The starting design was a nanobody set against the invasion associated locus B family protein from Rhizobiaceae, with all three CDR loops and part of its framework on the target. Every structure and outcome here was predicted by computer, and none was measured in an experiment.

Target sequence: MKIVISSFAIALLTASASSAQPSLVKQFDDWNVLSYPSNGKDVCYVLTMPTRSEPANVDHGSNYFIVAPATRGQAKYDPQARFGYQLKSGSRVRLDVGDKTFWLFTKGDSAWMQNAAREPELVGALRAGAEMLLKATSQRGTNTTYSFSLAGVTAALKKLDDCR

Starting nanobody, numbered sequentially along the chain: EVQLVESGGGLVQAGGSLRLSCAASGFIISINPMTWYRQAPGKEREWVAAIQGRDRTSYADSVKGRFTISRDNSKNTVYLQMNSLKPEDTAVYYCNVEGVDESLIMVDYWGQGTQVTVSS

The two are predicted to dock like this:
Amino acid sequence: MKIVISSFAIALLTASASSAQPSLVKQFDDWNVLSYPSNGKDVCYVLTMPTRSEPANVDHGSNYFIVAPATRGQAKYDPQARFGYQLKSGSRVRLDVGDKTFWLFTKGDSAWMQNAAREPELVGALRAGAEMLLKATSQRGTNTTYSFSLAGVTAALKKLDDCR
Amino acid sequence: EVQLVESGGGLVQAGGSLRLSCAASGFIISINPMTWYRQAPGKEREWVAAIQGRDRTSYADSVKGRFTISRDNSKNTVYLQMNSLKPEDTAVYYCNVEGVDESLIMVDYWGQGTQVTVSS
Repeated sequence: MKIVISSFAIALLTASASSAQPSLVKQFDDWNVLSYPSNGKDVCYVLTMPTRSEPANVDHGSNYFIVAPATRGQAKYDPQARFGYQLKSGSRVRLDVGDKTFWLFTKGDSAWMQNAAREPELVGALRAGAEMLLKATSQRGTNTTYSFSLAGVTAALKKLDDCR
Repeated sequence: EVQLVESGGGLVQAGGSLRLSCAASGFIISINPMTWYRQAPGKEREWVAAIQGRDRTSYADSVKGRFTISRDNSKNTVYLQMNSLKPEDTAVYYCNVEGVDESLIMVDYWGQGTQVTVSS
């Protein structure tokens, strides 16, 4: 006689430990407003992808420029970048908007403003500009350049402010 | 849960055509780059094509002019139209998305792959 204790294999369908994907709130031209739930509230950020990536016709992976709400200090926003590759250790990312240059410090595949006190100046330049350039160095030493459209950024930032 | 499911692979004679599909669920394709890779036996995985933003596309030199990447946002599906196929195109084709999660961390998702075999 076989013991019919079917193991209740608790399929721990682990709720995937993978992070939840954010929801699209709205797209303004080249800028997207995304939201996710956190601590009973919706938290938003805006992001855009390059309109041109150099060198052309090679694998850049996925690259994003993001403006999130700042979580610390007096800044309102936390501009940052994500790259589809690891950045050269100790390198900086150059960001040009109009006649202004900003520097981002790097860690792994990510970059943040080196001088957070310039956040209002950067965000002001984003609202006033049509395009920005972002220049990086990969871990293997390849120099990359990304062009981003600023079409829609002002409306996206207004929507971000209203997300709360 | 994010899932990517490729389909449309098969056996085709050289000079023929195939259309691959990548159906995504749990992920918004219109706001992320979507990429096709391929891997032939004994070779490293090779980038093929990408589509992002407002349908901005890029192609590896080996497929440019023969392959076309496209998407249908209403079906959350990316396509790879492969024309003028050569035996060198024989590989498992994978779709990939790499997105930013709610913690602003890059997360990488792959489909299971679909076999394309081009006979001479």

In CDR1, I28 and I31 lay against target L24. In CDR2, R54 and R56 formed salt bridges with the target's acidic D29–D30 loop. CDR3 spread V100, L104 and M106 over target Y45, Y64, I66 and R82, while framework Y37 and W47 met the target's N57–D59 loop. Each mutant was built on, and compared with, the best design so far, called the parent sequence.

The first mutant changed S to A at position 58 in CDR2 and D to E at position 101 in CDR3. S58 had grazed target N57, and D101 had hydrogen bonded to target S19. Predicted affinity fell sharply. The nanobody could no longer be placed reliably, leaving no contacts to explain why.

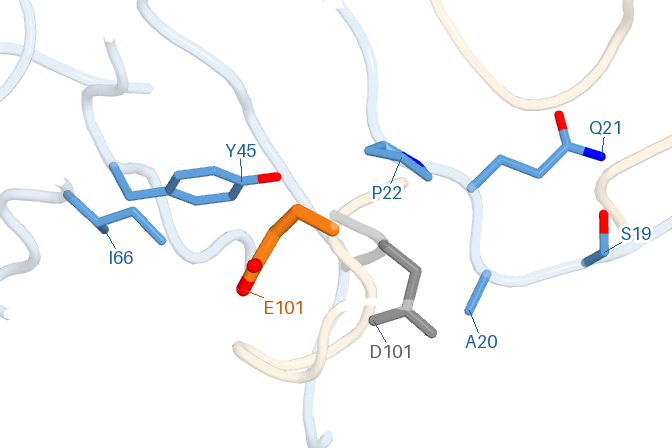
D to E at position 101, with the old side chain gray, the new one orange, and target residues including S19 and Q21 blue. Here and below, any dashes link polar atoms that lie close in one sampled model; the text counts only contacts that most of the models share.

Next came D to S at position 101 and M to L at position 106. The aspartate had bonded to target S19, and the methionine had rested on target S62, Y64 and R82. This was a poorer predicted binder. Serine only brushed S19 and leucine lost S62, so shorter reach at either site may have mattered.

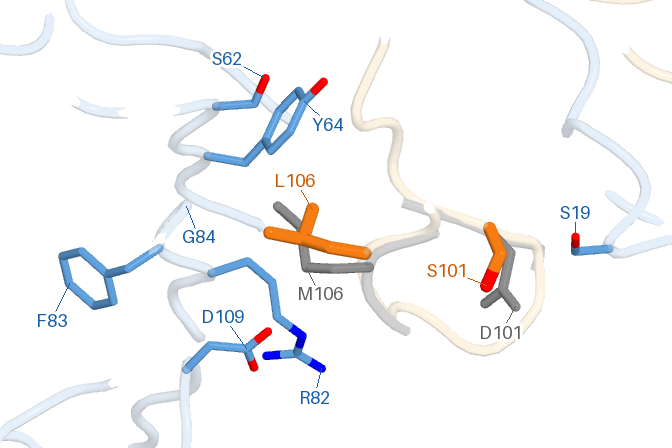
M to L at position 106 and D to S at position 101, beside target S19, S62, Y64 and R82.

R to Y at position 54 was paired with L to K at position 104. R54 had bridged to target D29 and D30, while L104 had nestled against target Y45 and I66. The modelled interface deteriorated badly, and no dependable pose emerged. Removing salt bridges and putting a charge on a hydrophobic patch were both plausible causes.

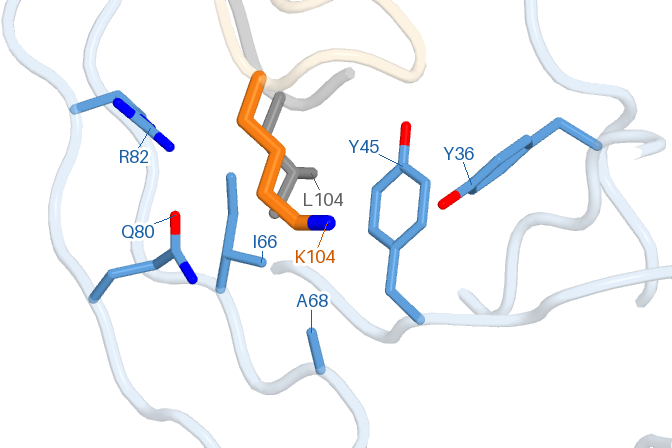
L to K at position 104, among target Y45, I66, Q80 and R82.

Another mutant combined D to E at position 101 with E to F at position 102, where the old residues had touched target S19 and Y36, respectively. It was inferior by the score. E101 bonded to target Q21 and F102 lay on target A20 and Y36, but these contacts perhaps failed to repay the lost bonds to S19 and from binder Y109 to Q21.

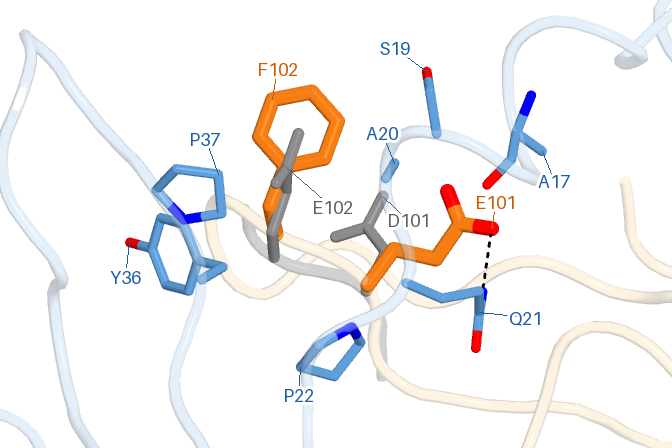
E to F at position 102 and D to E at position 101, near target A20, Q21 and Y36.

S to I at position 30 in CDR1 came with V to L at position 100. S30 had skimmed target M49, and V100 had sat on target Y64 and I66. Predicted affinity stayed about level, and the parent sequence was retained. I30 reached target Q27 and L100 added target R82, while binder I28 lost target S23. The extra bulk apparently fitted without a net benefit.

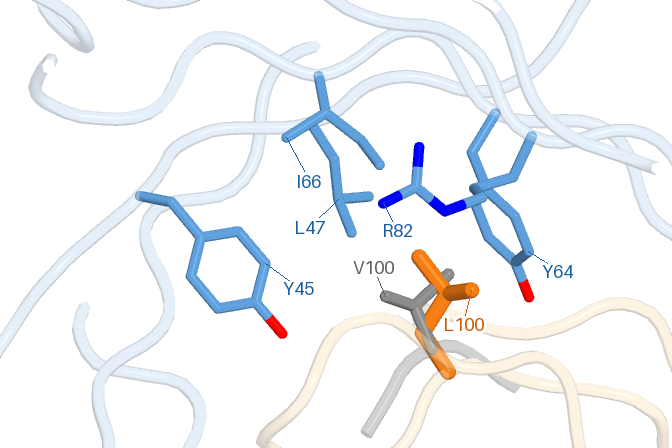
V to L at position 100, with target Y64, I66 and R82.

The next replacements were N to P at position 32 in CDR1 and E to K at position 98 in CDR3. N32 had hydrogen bonded to target Y64, and E98 to target S62 and Y64. The result was a far poorer predicted binder. P32 made no lasting contact, and binder F27, I28 and I31 each lost packing, while K98 bonded to S62 and Y64 through its backbone. Proline may have distorted CDR1, though its effect was not isolated.

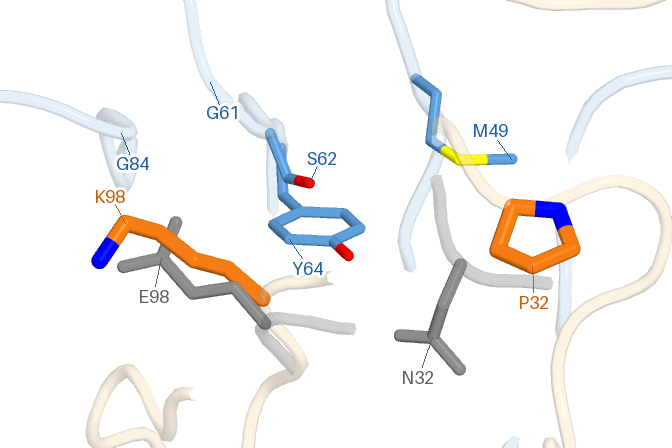
E to K at position 98 and N to P at position 32, around target M49, S62, Y64 and G84.

N to G at position 32 was then tried with P to A at position 33. Beside the asparagine's bond to target Y64, the proline had pressed on target M49, S62 and Y64. Predicted affinity rose, and this mutant became the parent sequence. G32 only grazed the target, A33 kept S62, and binder D101 let go of target S19. Those contacts did not explain the gain, though a smaller, more flexible pair may have eased strain in the loop.

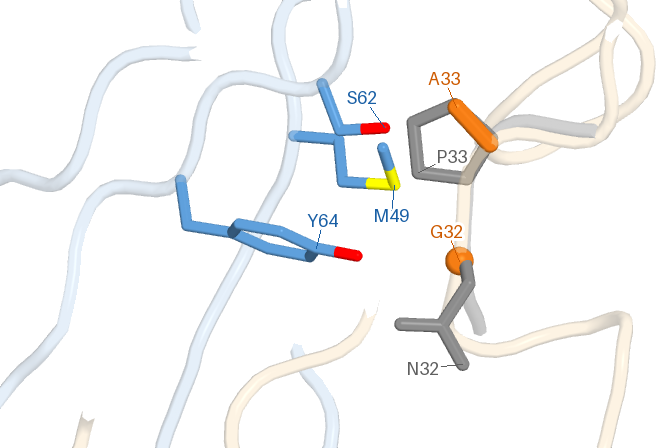
P to A at position 33 and N to G at position 32, facing target M49, S62 and Y64.

With G32 and A33 in place, S to R at position 30 was joined by R to G at position 54. S30 had lightly touched target L24 and Q27, and R54 had paired with target D29. The modelled interface deteriorated severely. R30 bonded to Q27, but G54 held nothing steadily, the pose shifted, and binder Q52 lost its bond to target P50. The arginine at 54 had probably helped anchor CDR2.

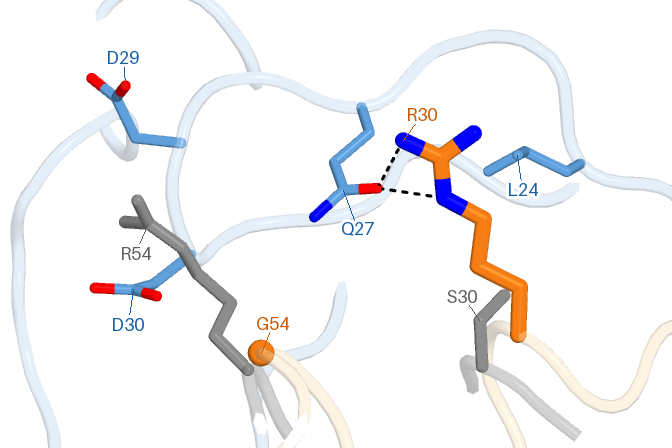
S to R at position 30 and R to G at position 54, alongside target Q27, D29 and D30.

S to H at position 30 followed, together with E to W at position 102. The serine had brushed target L24 and Q27, while the glutamate had lain on target Y36 and bonded to target A20 and Y45. The pair was expected to reduce affinity greatly. H30 bonded to target Q27 and N32, and W102 reached target P22 but gave up the A20 bond. The larger rings may have displaced the nanobody, which shifted and lifted its I31 off target L24 and L34.

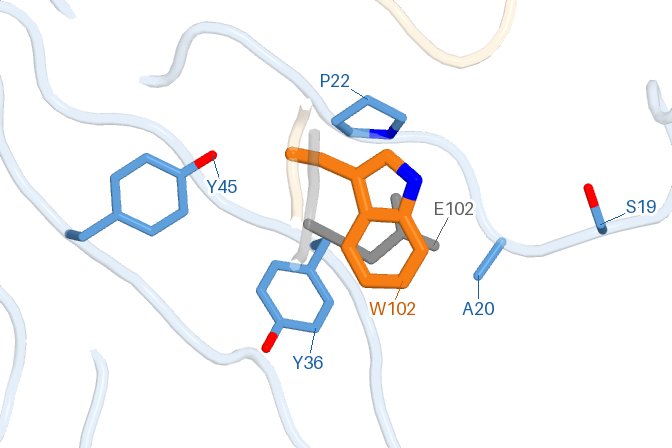
E to W at position 102, next to target A20, P22, Y36 and Y45.

Within CDR2, G to R at position 53 accompanied R to M at position 56. G53 had scarcely met target M49, whereas R56 had bridged to target D30 and leaned on target T51. This mutant was far inferior by the score and had no trustworthy pose. Crowding at 53 or the missing charge at 56 could have been responsible.

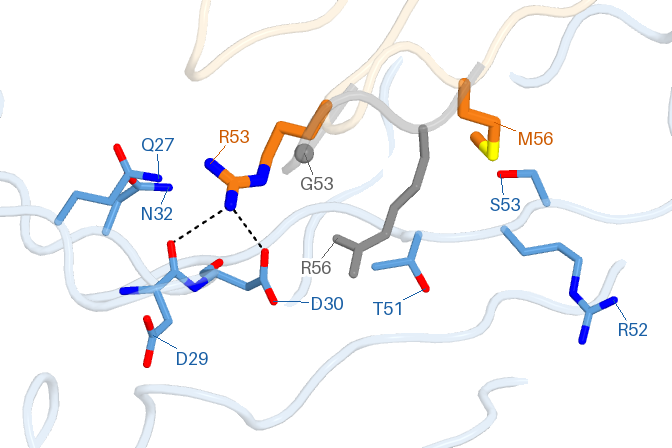
G to R at position 53 and R to M at position 56, near target D29, D30 and T51.

Another pairing was S to N at position 58 and M to Y at position 106. S58 had grazed target N57, and M106 had covered target S62, Y64 and R82. Predicted affinity fell steeply. N58 found no stable partner, and Y106 kept S62 but traded Y64 and R82 for target F83 and G84. Binder Q52 and E98 also lost hydrogen bonds, suggesting that the rigid ring fitted less well than flexible methionine.

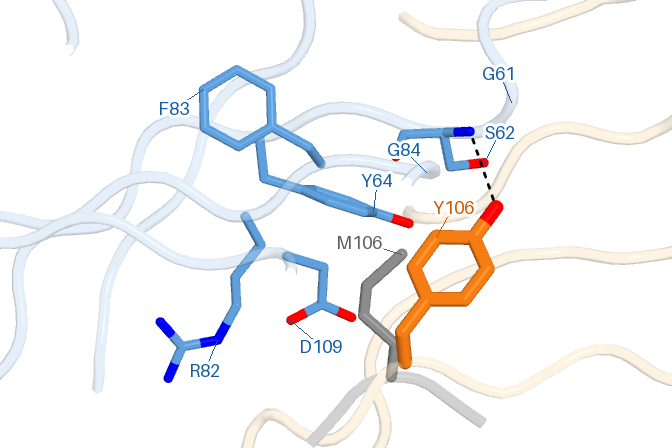
M to Y at position 106, amid target S62, Y64, R82, F83 and G84.

G to D at position 53 and Y to S at position 59 altered CDR2 residues that had only skimmed target M49 and N57, respectively. The modelled interface deteriorated. D53 pressed against M49, S59 lacked a consistent contact, and the pose moved, breaking the bond from binder Y37 to target D59. There may have been little room for a side chain at 53.

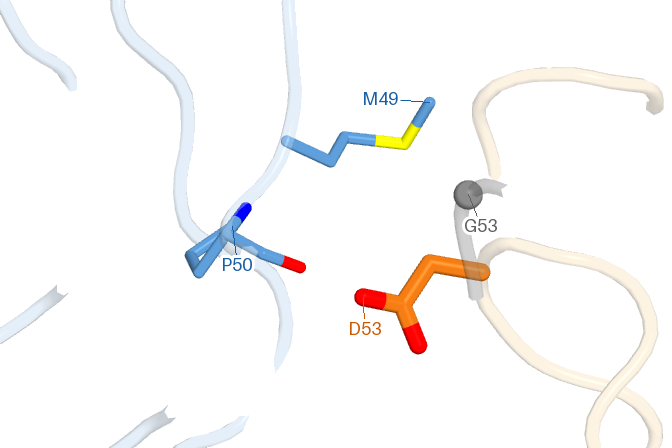
G to D at position 53, beside target M49 and P50.

In CDR3, E to K at position 98 returned, now with G to L at position 99. E98 had bonded to target S62 and Y64, and G99 had just reached Y64. The mutant was superior by the score and became the parent sequence. K98 held S62 and Y64 through its backbone, L99 still hardly touched Y64, and binder I31 gained target P22. The contacts offered no clear cause, although replacing glycine might have steadied the loop. Lysine at 98 was evidently tolerable in this setting.

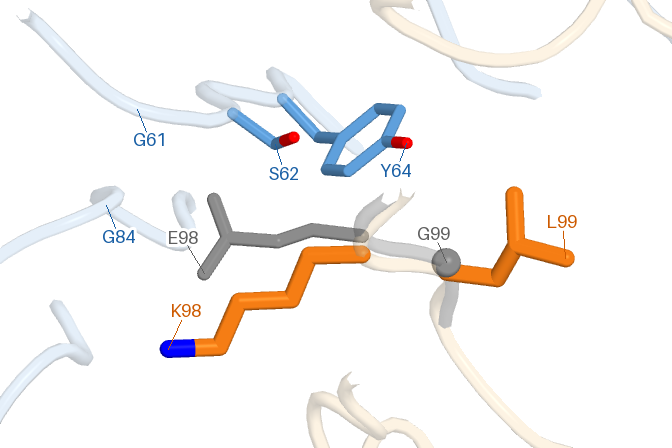
E to K at position 98 and G to L at position 99, by target S62 and Y64.

On that background came G to P at position 32 and G to S at position 53. Both glycines had brushed target M49, with G32 also near target Y64 and G53 near target D30. Predicted affinity fell. The new residues made only glancing contacts, and binder I31 left target P22, L24 and L34 for M49. As with the earlier proline at 32, a reshaped CDR1 was a likely contributor.

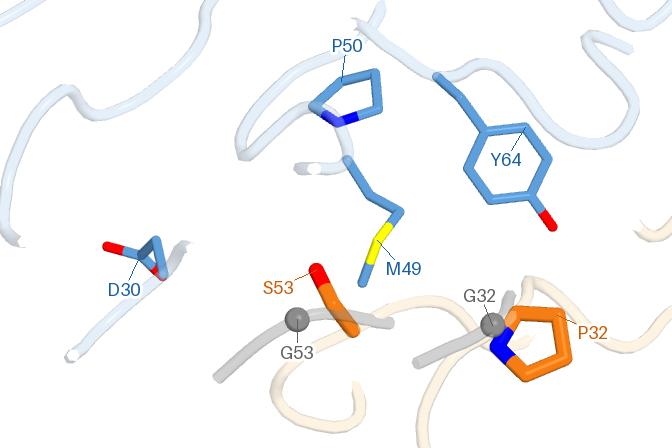
G to S at position 53 and G to P at position 32, with target M49, P50 and Y64.

G to D at position 32 was combined with A to P at position 33, replacing residues that had rested lightly near target M49 and Y64. This gave a much poorer predicted binder. D32 bonded to Y64 and P33 regained its original packing, but binder I28 lost target L24, and binder I31 lost target P22 and L34. The local gains seemed to come at the expense of the loop's hydrophobic contacts.

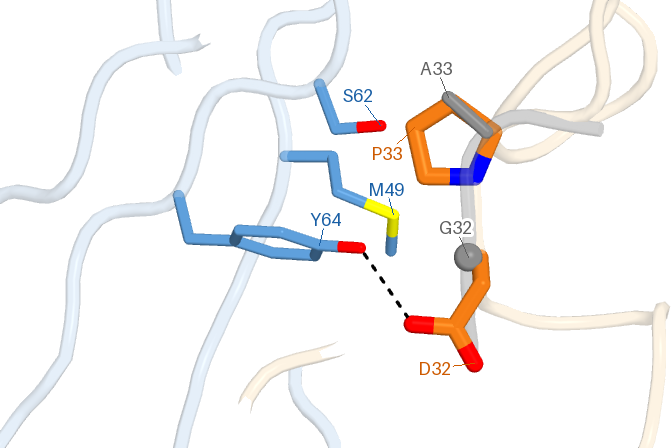
A to P at position 33 and G to D at position 32, against target M49, S62 and Y64.

The best design overall carried N to G at position 32, P to A at position 33, E to K at position 98 and G to L at position 99. It was a far better predicted binder than the start, with a confidently modelled interface.

Final sequence: EVQLVESGGGLVQAGGSLRLSCAASGFIISIGAMTWYRQAPGKEREWVAAIQGRDRTSYADSVKGRFTISRDNSKNTVYLQMNSLKPEDTAVYYCNVKLVDESLIMVDYWGQGTQVTVSS

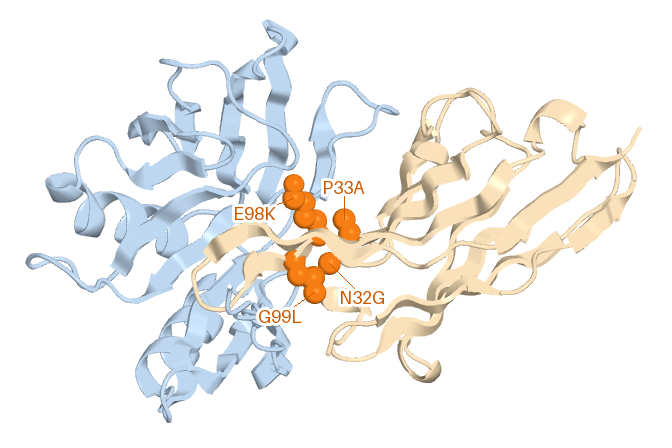
The whole final complex, with the target pale blue, the binder pale orange, and side chains that differ from the start as orange spheres.

The predictions favored a binder with hydrophobic side chains on two patches: I28 and I31 around target L24, and V100, L104 and M106 across target Y45, Y64, I66 and R82. Leucine also appeared acceptable at 100. Around these, they favored R54 and R56 opposite target D29 and D30, acidic D101 and E102 bonding to target S19 and A20, and Q52 bonding to the backbone of target P50. The framework aromatics Y37 and W47, never varied, held the target's N57–D59 loop.

The predicted gains came in pairs, small residues at 32 and 33 and lysine with leucine at 98 and 99, so no single replacement could take the credit. With the same caution, the predictions argued against proline or aspartate at 32, side chains at 53, removing either CDR2 arginine, a charge at 104, and aromatic rings at 102 or 106. They generally favored keeping the existing packing and salt bridges seated over adding a new contact that disturbed them.